The binder, a nanobody, covered a largely strand-built surface of an ATP synthase F1 delta/epsilon subunit N-terminal domain protein from Candidatus Wildermuthbacteria. This surface combined hydrophobic and acidic side chains with a loop bearing a phenylalanine. All structures and binding effects were computed, and are presumably reasonable estimates rather than measurements.

Target sequence: MMFPLSIFAFDREVFTGSARSLSVPGALGRMQILPDHIPIVSSLVAGEVVIEKEDGTRETLPIESGILEVNKKEVVALVNF

Starting binder: QVQLQESGGGLVQPGGSLRLSCAASGSTFSDLVIGWYRQDPGKGRELVALILTNGRTRYAGSVKGRFTISRDNAKNTVYLEMSSLKPEDTAVYYCNALAKDSGGIIERFWGQGTQVTVSS

A model of the two together, with the target as the first chain:
Amino acid sequence: MMFPLSIFAFDREVFTGSARSLSVPGALGRMQILPDHIPIVSSLVAGEVVIEKEDGTRETLPIESGILEVNKKEVVALVNF
Amino acid sequence: QVQLQESGGGLVQPGGSLRLSCAASGSTFSDLVIGWYRQDPGKGRELVALILTNGRTRYAGSVKGRFTISRDNAKNTVYLEMSSLKPEDTAVYYCNALAKDSGGIIERFWGQGTQVTVSS
Repeated sequence: MMFPLSIFAFDREVFTGSARSLSVPGALGRMQILPDHIPIVSSLVAGEVVIEKEDGTRETLPIESGILEVNKKEVVALVNF
Repeated sequence: QVQLQESGGGLVQPGGSLRLSCAASGSTFSDLVIGWYRQDPGKGRELVALILTNGRTRYAGSVKGRFTISRDNAKNTVYLEMSSLKPEDTAVYYCNALAKDSGGIIERFWGQGTQVTVSS
């Protein structure tokens, strides 16, 4: 129960792999992305992006802003630190 | 304000090739993240290819090995080279740019789109 996730900064790839969940600081509040989440586009604000990776470990990215794009095939985010 | 102008669309036969161009103005081009999206009638836009400020690229699985995105910072232009075109590649193709303003806010800008039709 995982989904493909890619996170980019403007000048580099930050994360590419499978994730069990993604928690993000959305403009309207924190949100959690799970497999089969409905398609959305959301602005991200300052806060922590938390990735639950394929192996169950967590990675935390402190961001200043971003854009999150969820579709049927994958989740993509572009973030600014 | 970033302005984007696509060109290069048209009608091609299956197996054919096209090169799309996206000319950008209104911001420092080398600071933009630029991508190509496509849209079938009645559907949402789908990311096709993305190119970062350092030239790193990402492709949708359906176009890997057939499409190539590239950027020419001297000409403020991004290209999408499409080969081995299939009828399912038929769509309006949009150039998209992401820019940061001075406060770090990310803005998204779209071009007007260019039609690609793959039909015999």

Residues were numbered sequentially along each chain, not by an antibody scheme. Each trial modified the reference, meaning the best binder so far, and was compared with it.

## Trial 1: V33Y

Binder V33, in CDR1, lay against target F10 and L78. The prediction for V33Y was a large loss of binding, and the replacement was dropped. No reliable bound arrangement emerged, possibly because tyrosine was too bulky for the space valine filled.

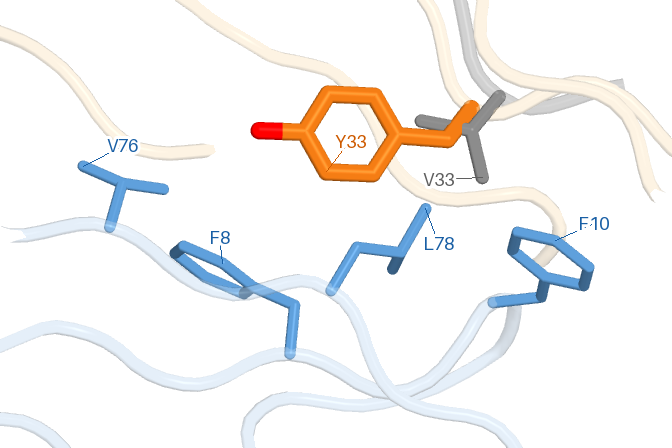
V33Y near target F8, F10, V76 and L78, with the old side chain gray, the new one orange and target residues blue. The close-ups each come from a single predicted structure, whose polar contacts are dashed; the discussion ignores those that don't recur across predictions.

## Trial 2: R108Y

Binder R108, in CDR3, formed a salt bridge with target E69. The R108Y variant was predicted to bind far worse and was discarded. It could not be placed confidently on the target, suggesting that a neutral ring was a poor substitute for the positive charge opposite E69.

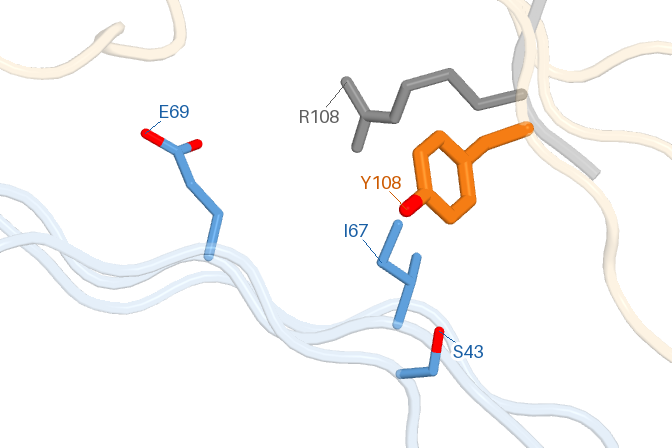
R108Y near target S43, I67 and E69.

## Trial 3: V33W

V33W placed tryptophan at the binder position touching target F10 and L78. Binding was expected to be much poorer, so valine stayed. The complex was again uncertain, and the two aromatic replacements together implied little spare room here.

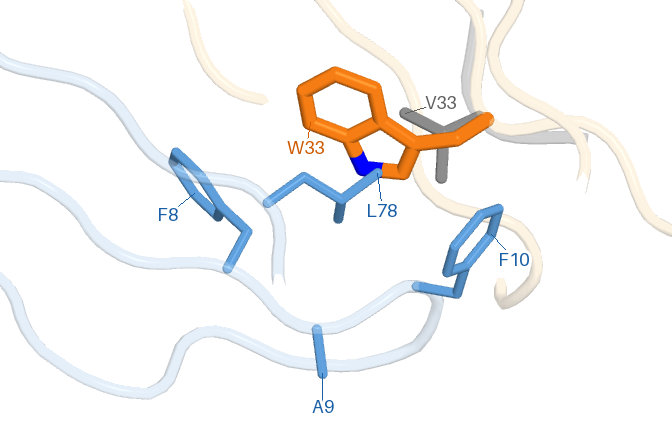
V33W near target F8, F10 and L78.

## Trial 4: N54K

Binder N54, in CDR2, touched target D11 and hydrogen-bonded to its backbone. With N54K, the predicted hold on the target tightened, and this variant became the reference. Lysine gave up the hydrogen bond but kept the contact and formed a salt bridge with D11, so charge complementarity probably helped.

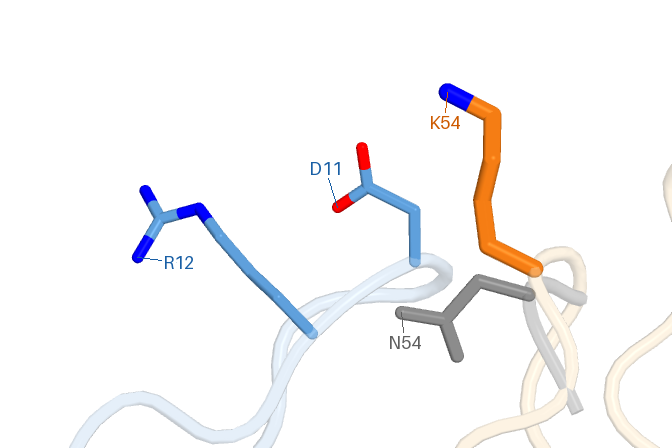
N54K near target D11 and R12.

## Trial 5: D31Y

Binder D31, in CDR1, only grazed target F10. When D31Y was introduced, predicted binding held steady, and the reference was retained. Tyrosine also made only marginal contact with F10, consistent with a peripheral position.

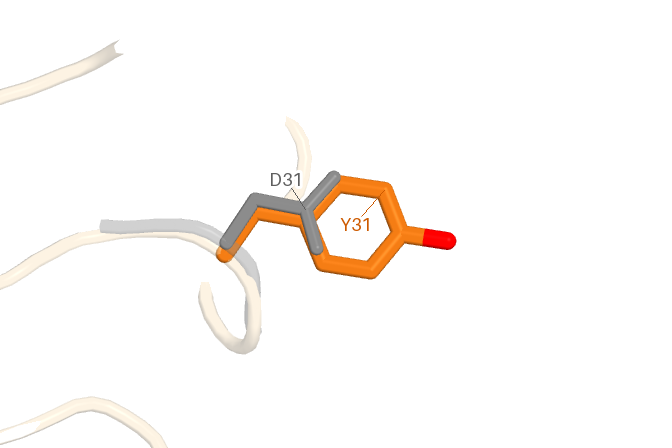
D31Y, with no target residue close enough to be drawn.

## Trial 6: L98F and A99I

In binder CDR3, L98 rested on target L78, while A99 scarcely reached target F10. The prediction for L98F with A99I was a gain, and both were carried forward. F98 contacted target F10, I67 and L78, whereas I99 remained marginal. Binder L47 and I106 also picked up contacts with target V76 and V79, respectively. Fuller hydrophobic packing by the ring was a plausible cause, although neither replacement was tested alone.

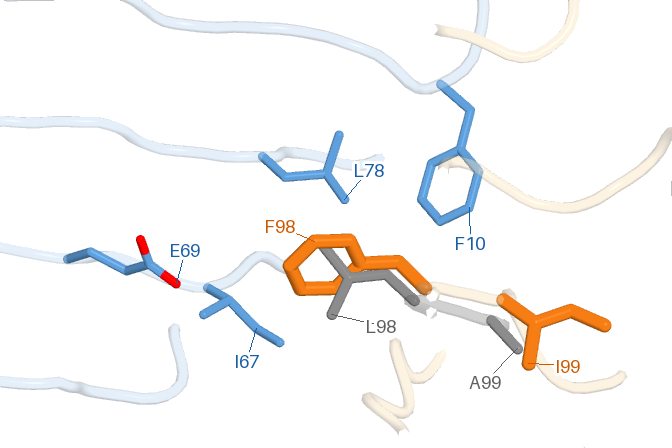
L98F and A99I near target F10, I67, E69 and L78.

## Trial 7: R56K

Binder R56, in CDR2, formed a salt bridge with target E13. The R56K variant was predicted to bind about as well and was not adopted. Lysine touched E13 without bridging to it, suggesting that the bridge mattered little or that a nearby positive charge sufficed.

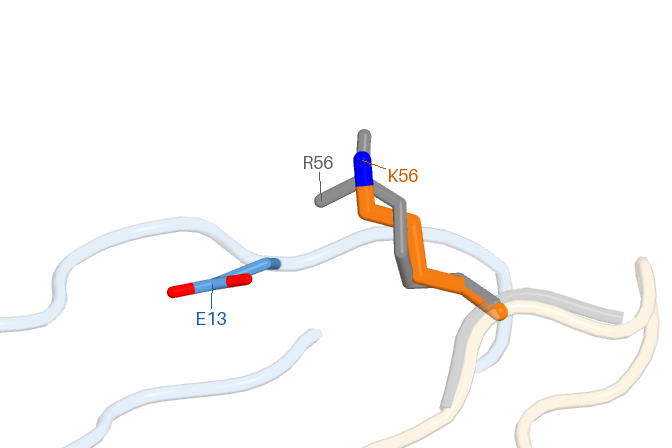
R56K near target E13.

## Trial 8: G104N

The backbone of binder G104, in CDR3, hydrogen-bonded to target S65 and N80. With G104N, binding was expected to be comparable, and glycine was kept. Both bonds persisted, presumably because they required no particular side chain.

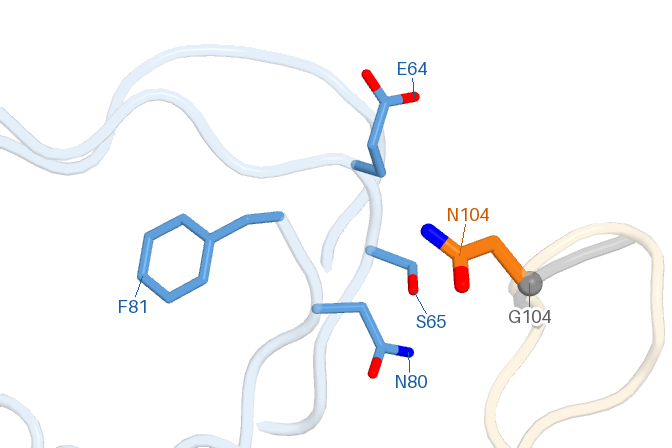
G104N near target E64, S65, N80 and F81.

## Trial 9: R58H

Binder R58, in CDR2, lay against target F8, hydrogen-bonded to S6 and formed a salt bridge with E74. With R58H, the modelled hold tightened, giving a new reference. Histidine kept the F8 contact and hydrogen-bonded to E74, while the S6 bond and the contact between binder I106 and target V79 disappeared. These contacts did not clearly explain the gain, though a compact polar ring may have fitted better.

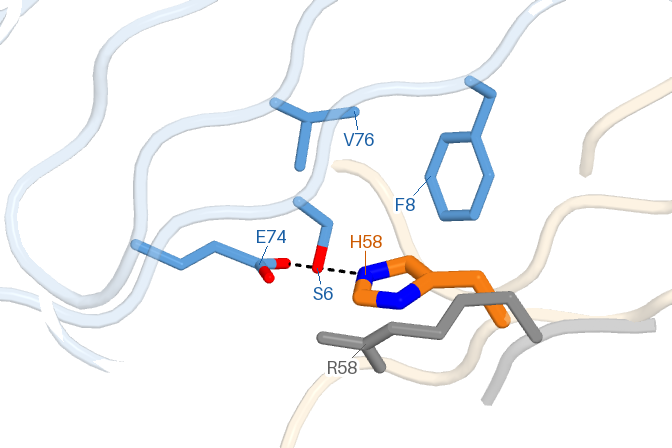
R58H near target S6, F8, E74 and V76.

## Trial 10: L52Y and K100V

Binder L52, in CDR2, touched target F8, D11 and R12. Binder K100, in CDR3, touched target F10 and N80 and hydrogen-bonded to the latter. When L52Y and K100V were introduced together, predicted binding declined sharply, and neither was kept. No dependable complex was obtained. Crowding at position 52, the loss of lysine's interactions, or both could have been responsible.

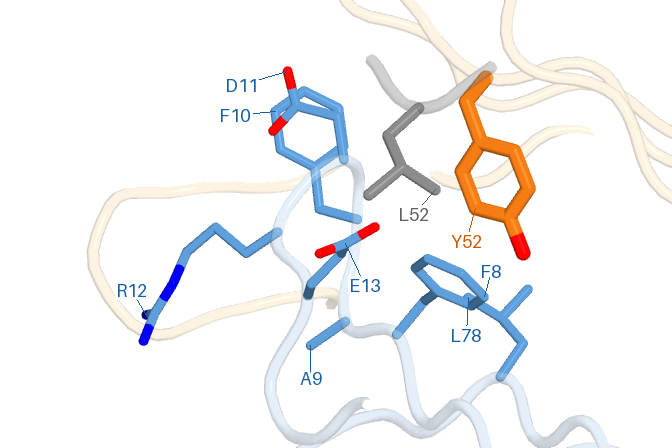
L52Y near target F8, F10, D11 and R12.

## Trial 11: L52M

L52M changed only the binder leucine adjoining target F8, D11 and R12. The prediction was a loss of binding, so leucine remained. Methionine touched F8, F10 and D11 but no longer R12. Its flexible, unbranched chain may have matched the site less closely.

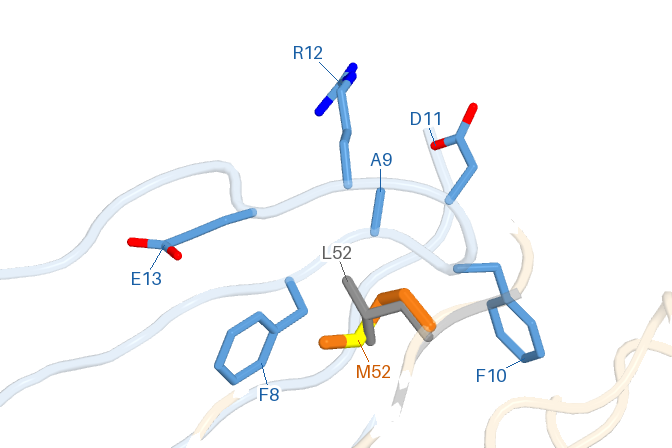
L52M near target F8, F10, D11 and R12.

## Trial 12: L52F

L52F substituted a ring for the same leucine beside target F8, D11 and R12. This variant was predicted to bind far worse and was set aside. Phenylalanine added contacts with target F10 and E13, while binder R56 reached target R12. However, binder H58 switched its hydrogen bond from target E74 to E13, and binder V33 and I106 lost target L78 and I67, respectively. The ring apparently gained local contacts by displacing the wider interface.

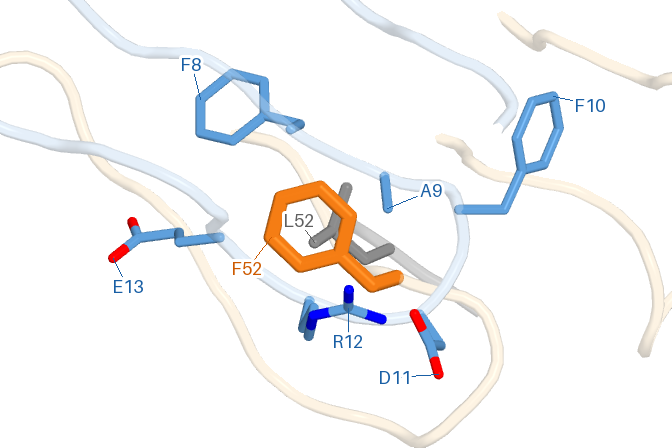
L52F near target F8, F10, D11, R12 and E13.

## Trial 13: T53N and I99A

Binder T53, in CDR2, lay against target F10 and hydrogen-bonded to its backbone through both main chain and side chain. Binder I99 hardly touched F10. With T53N and I99A, binding was expected to be comparable, and the reference stood. N53 kept the main-chain bond, lost the other and touched target D11, which binder L52 released. Binder I106 regained target V79. A99 remained marginal, suggesting that isoleucine had contributed little in trial 6, unless the two replacements here offset each other.

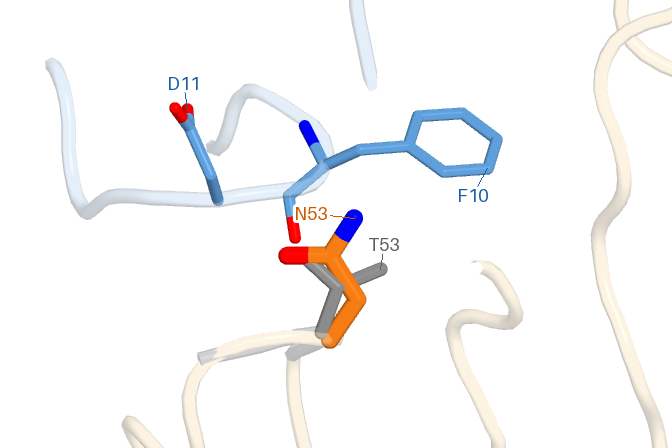
T53N near target F10 and D11.

## Trial 14: T53N and F98Y

This trial paired T53N, at the binder threonine bonded to target F10, with F98Y, at the ring contacting target F10, I67 and L78. The predicted hold loosened, and both replacements were dropped. N53 behaved as before. Y98 kept the ring's contacts and added a hydrogen bond to target E69, while binder R108 and I106 gained target I67 and V79, respectively. Comparison with trial 13 pointed tentatively to F98Y, whose hydroxyl may have been costly to bury, although position 99 also differed.

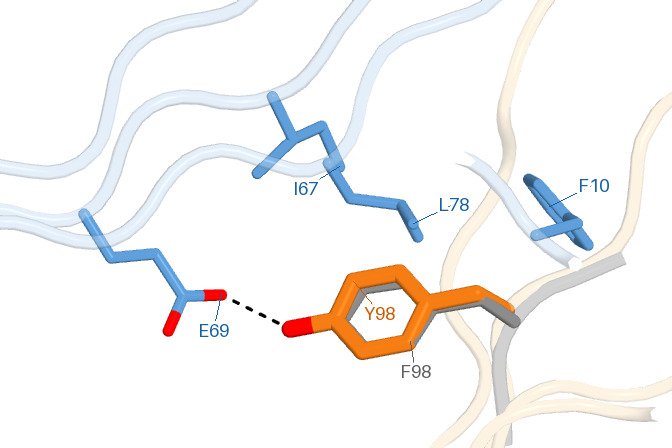
F98Y near target F10, I67, E69 and L78.

## Trial 15: H58M

Binder H58 rested against target F8 and hydrogen-bonded to E74. When H58M was introduced, predicted binding declined, so histidine was retained. Methionine preserved only the F8 contact, suggesting that a polar partner for E74 was useful.

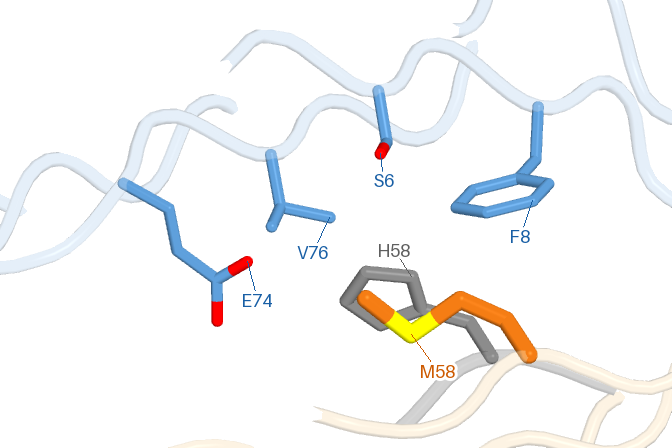
H58M near target S6, F8, E74 and V76.

## Trial 16: L52A

L52A shortened the binder side chain touching target F8, D11 and R12. The prediction was a loss of binding, and the reference was unchanged. Alanine reached only D11. Binder H58 gained target V76, but binder I106 lost target L78. Alanine probably underfilled a site that phenylalanine had overfilled.

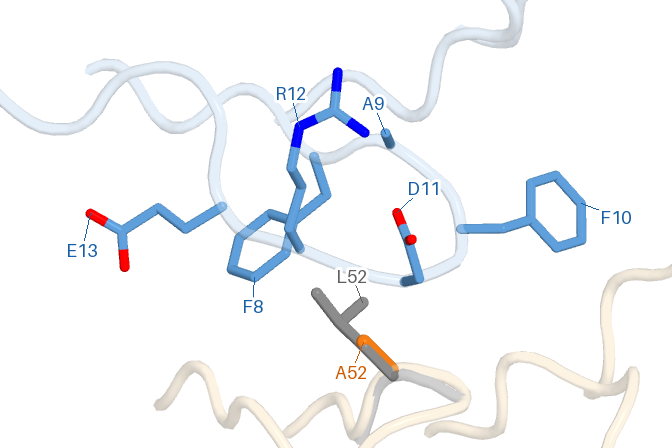
L52A near target F8, F10, D11 and R12.

## Overall design and target preferences

The best design came from trial 9 and carried N54K, R58H, L98F and A99I. It had a confidently modelled interface and was predicted to bind far better than the starting nanobody.

Final binder: QVQLQESGGGLVQPGGSLRLSCAASGSTFSDLVIGWYRQDPGKGRELVALILTKGRTHYAGSVKGRFTISRDNAKNTVYLEMSSLKPEDTAVYYCNAFIKDSGGIIERFWGQGTQVTVSS

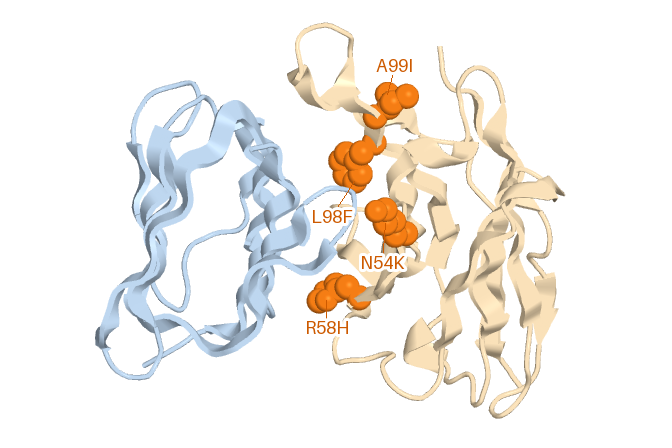
The final complex, with the target pale blue, the binder pale orange and side chains differing from the start as orange spheres.

The predictions favored closely fitted hydrophobic side chains over target F8, F10, I67 and L78: a small valine at binder position 33, leucine at 52 and probably phenylalanine at 98. Binder L47, L50 and I106 extended this packing but were not varied. Binder T53 and G104 supplied backbone hydrogen bonds to target F10 and S65, and binder K100 bonded to target N80.

The target's acidic residues favored positive or polar binder partners: arginine at 108 opposite E69, which also bonded to framework Y37, histidine at 58 opposite E74, and lysine at 54 beside D11. That lysine still touched D11 in the final model, although its salt bridge was absent. Binder positions 31, 56, 99 and 104 appeared tolerant of the replacements tried.

The predictions argued against large aromatics at binder positions 33 and 52, methionine or alanine at 52, removal of the polar partner at 58 or the charge at 108, and probably a hydroxyl at 98. Additional contacts were not enough to improve predicted binding when they came at the expense of the surrounding fit.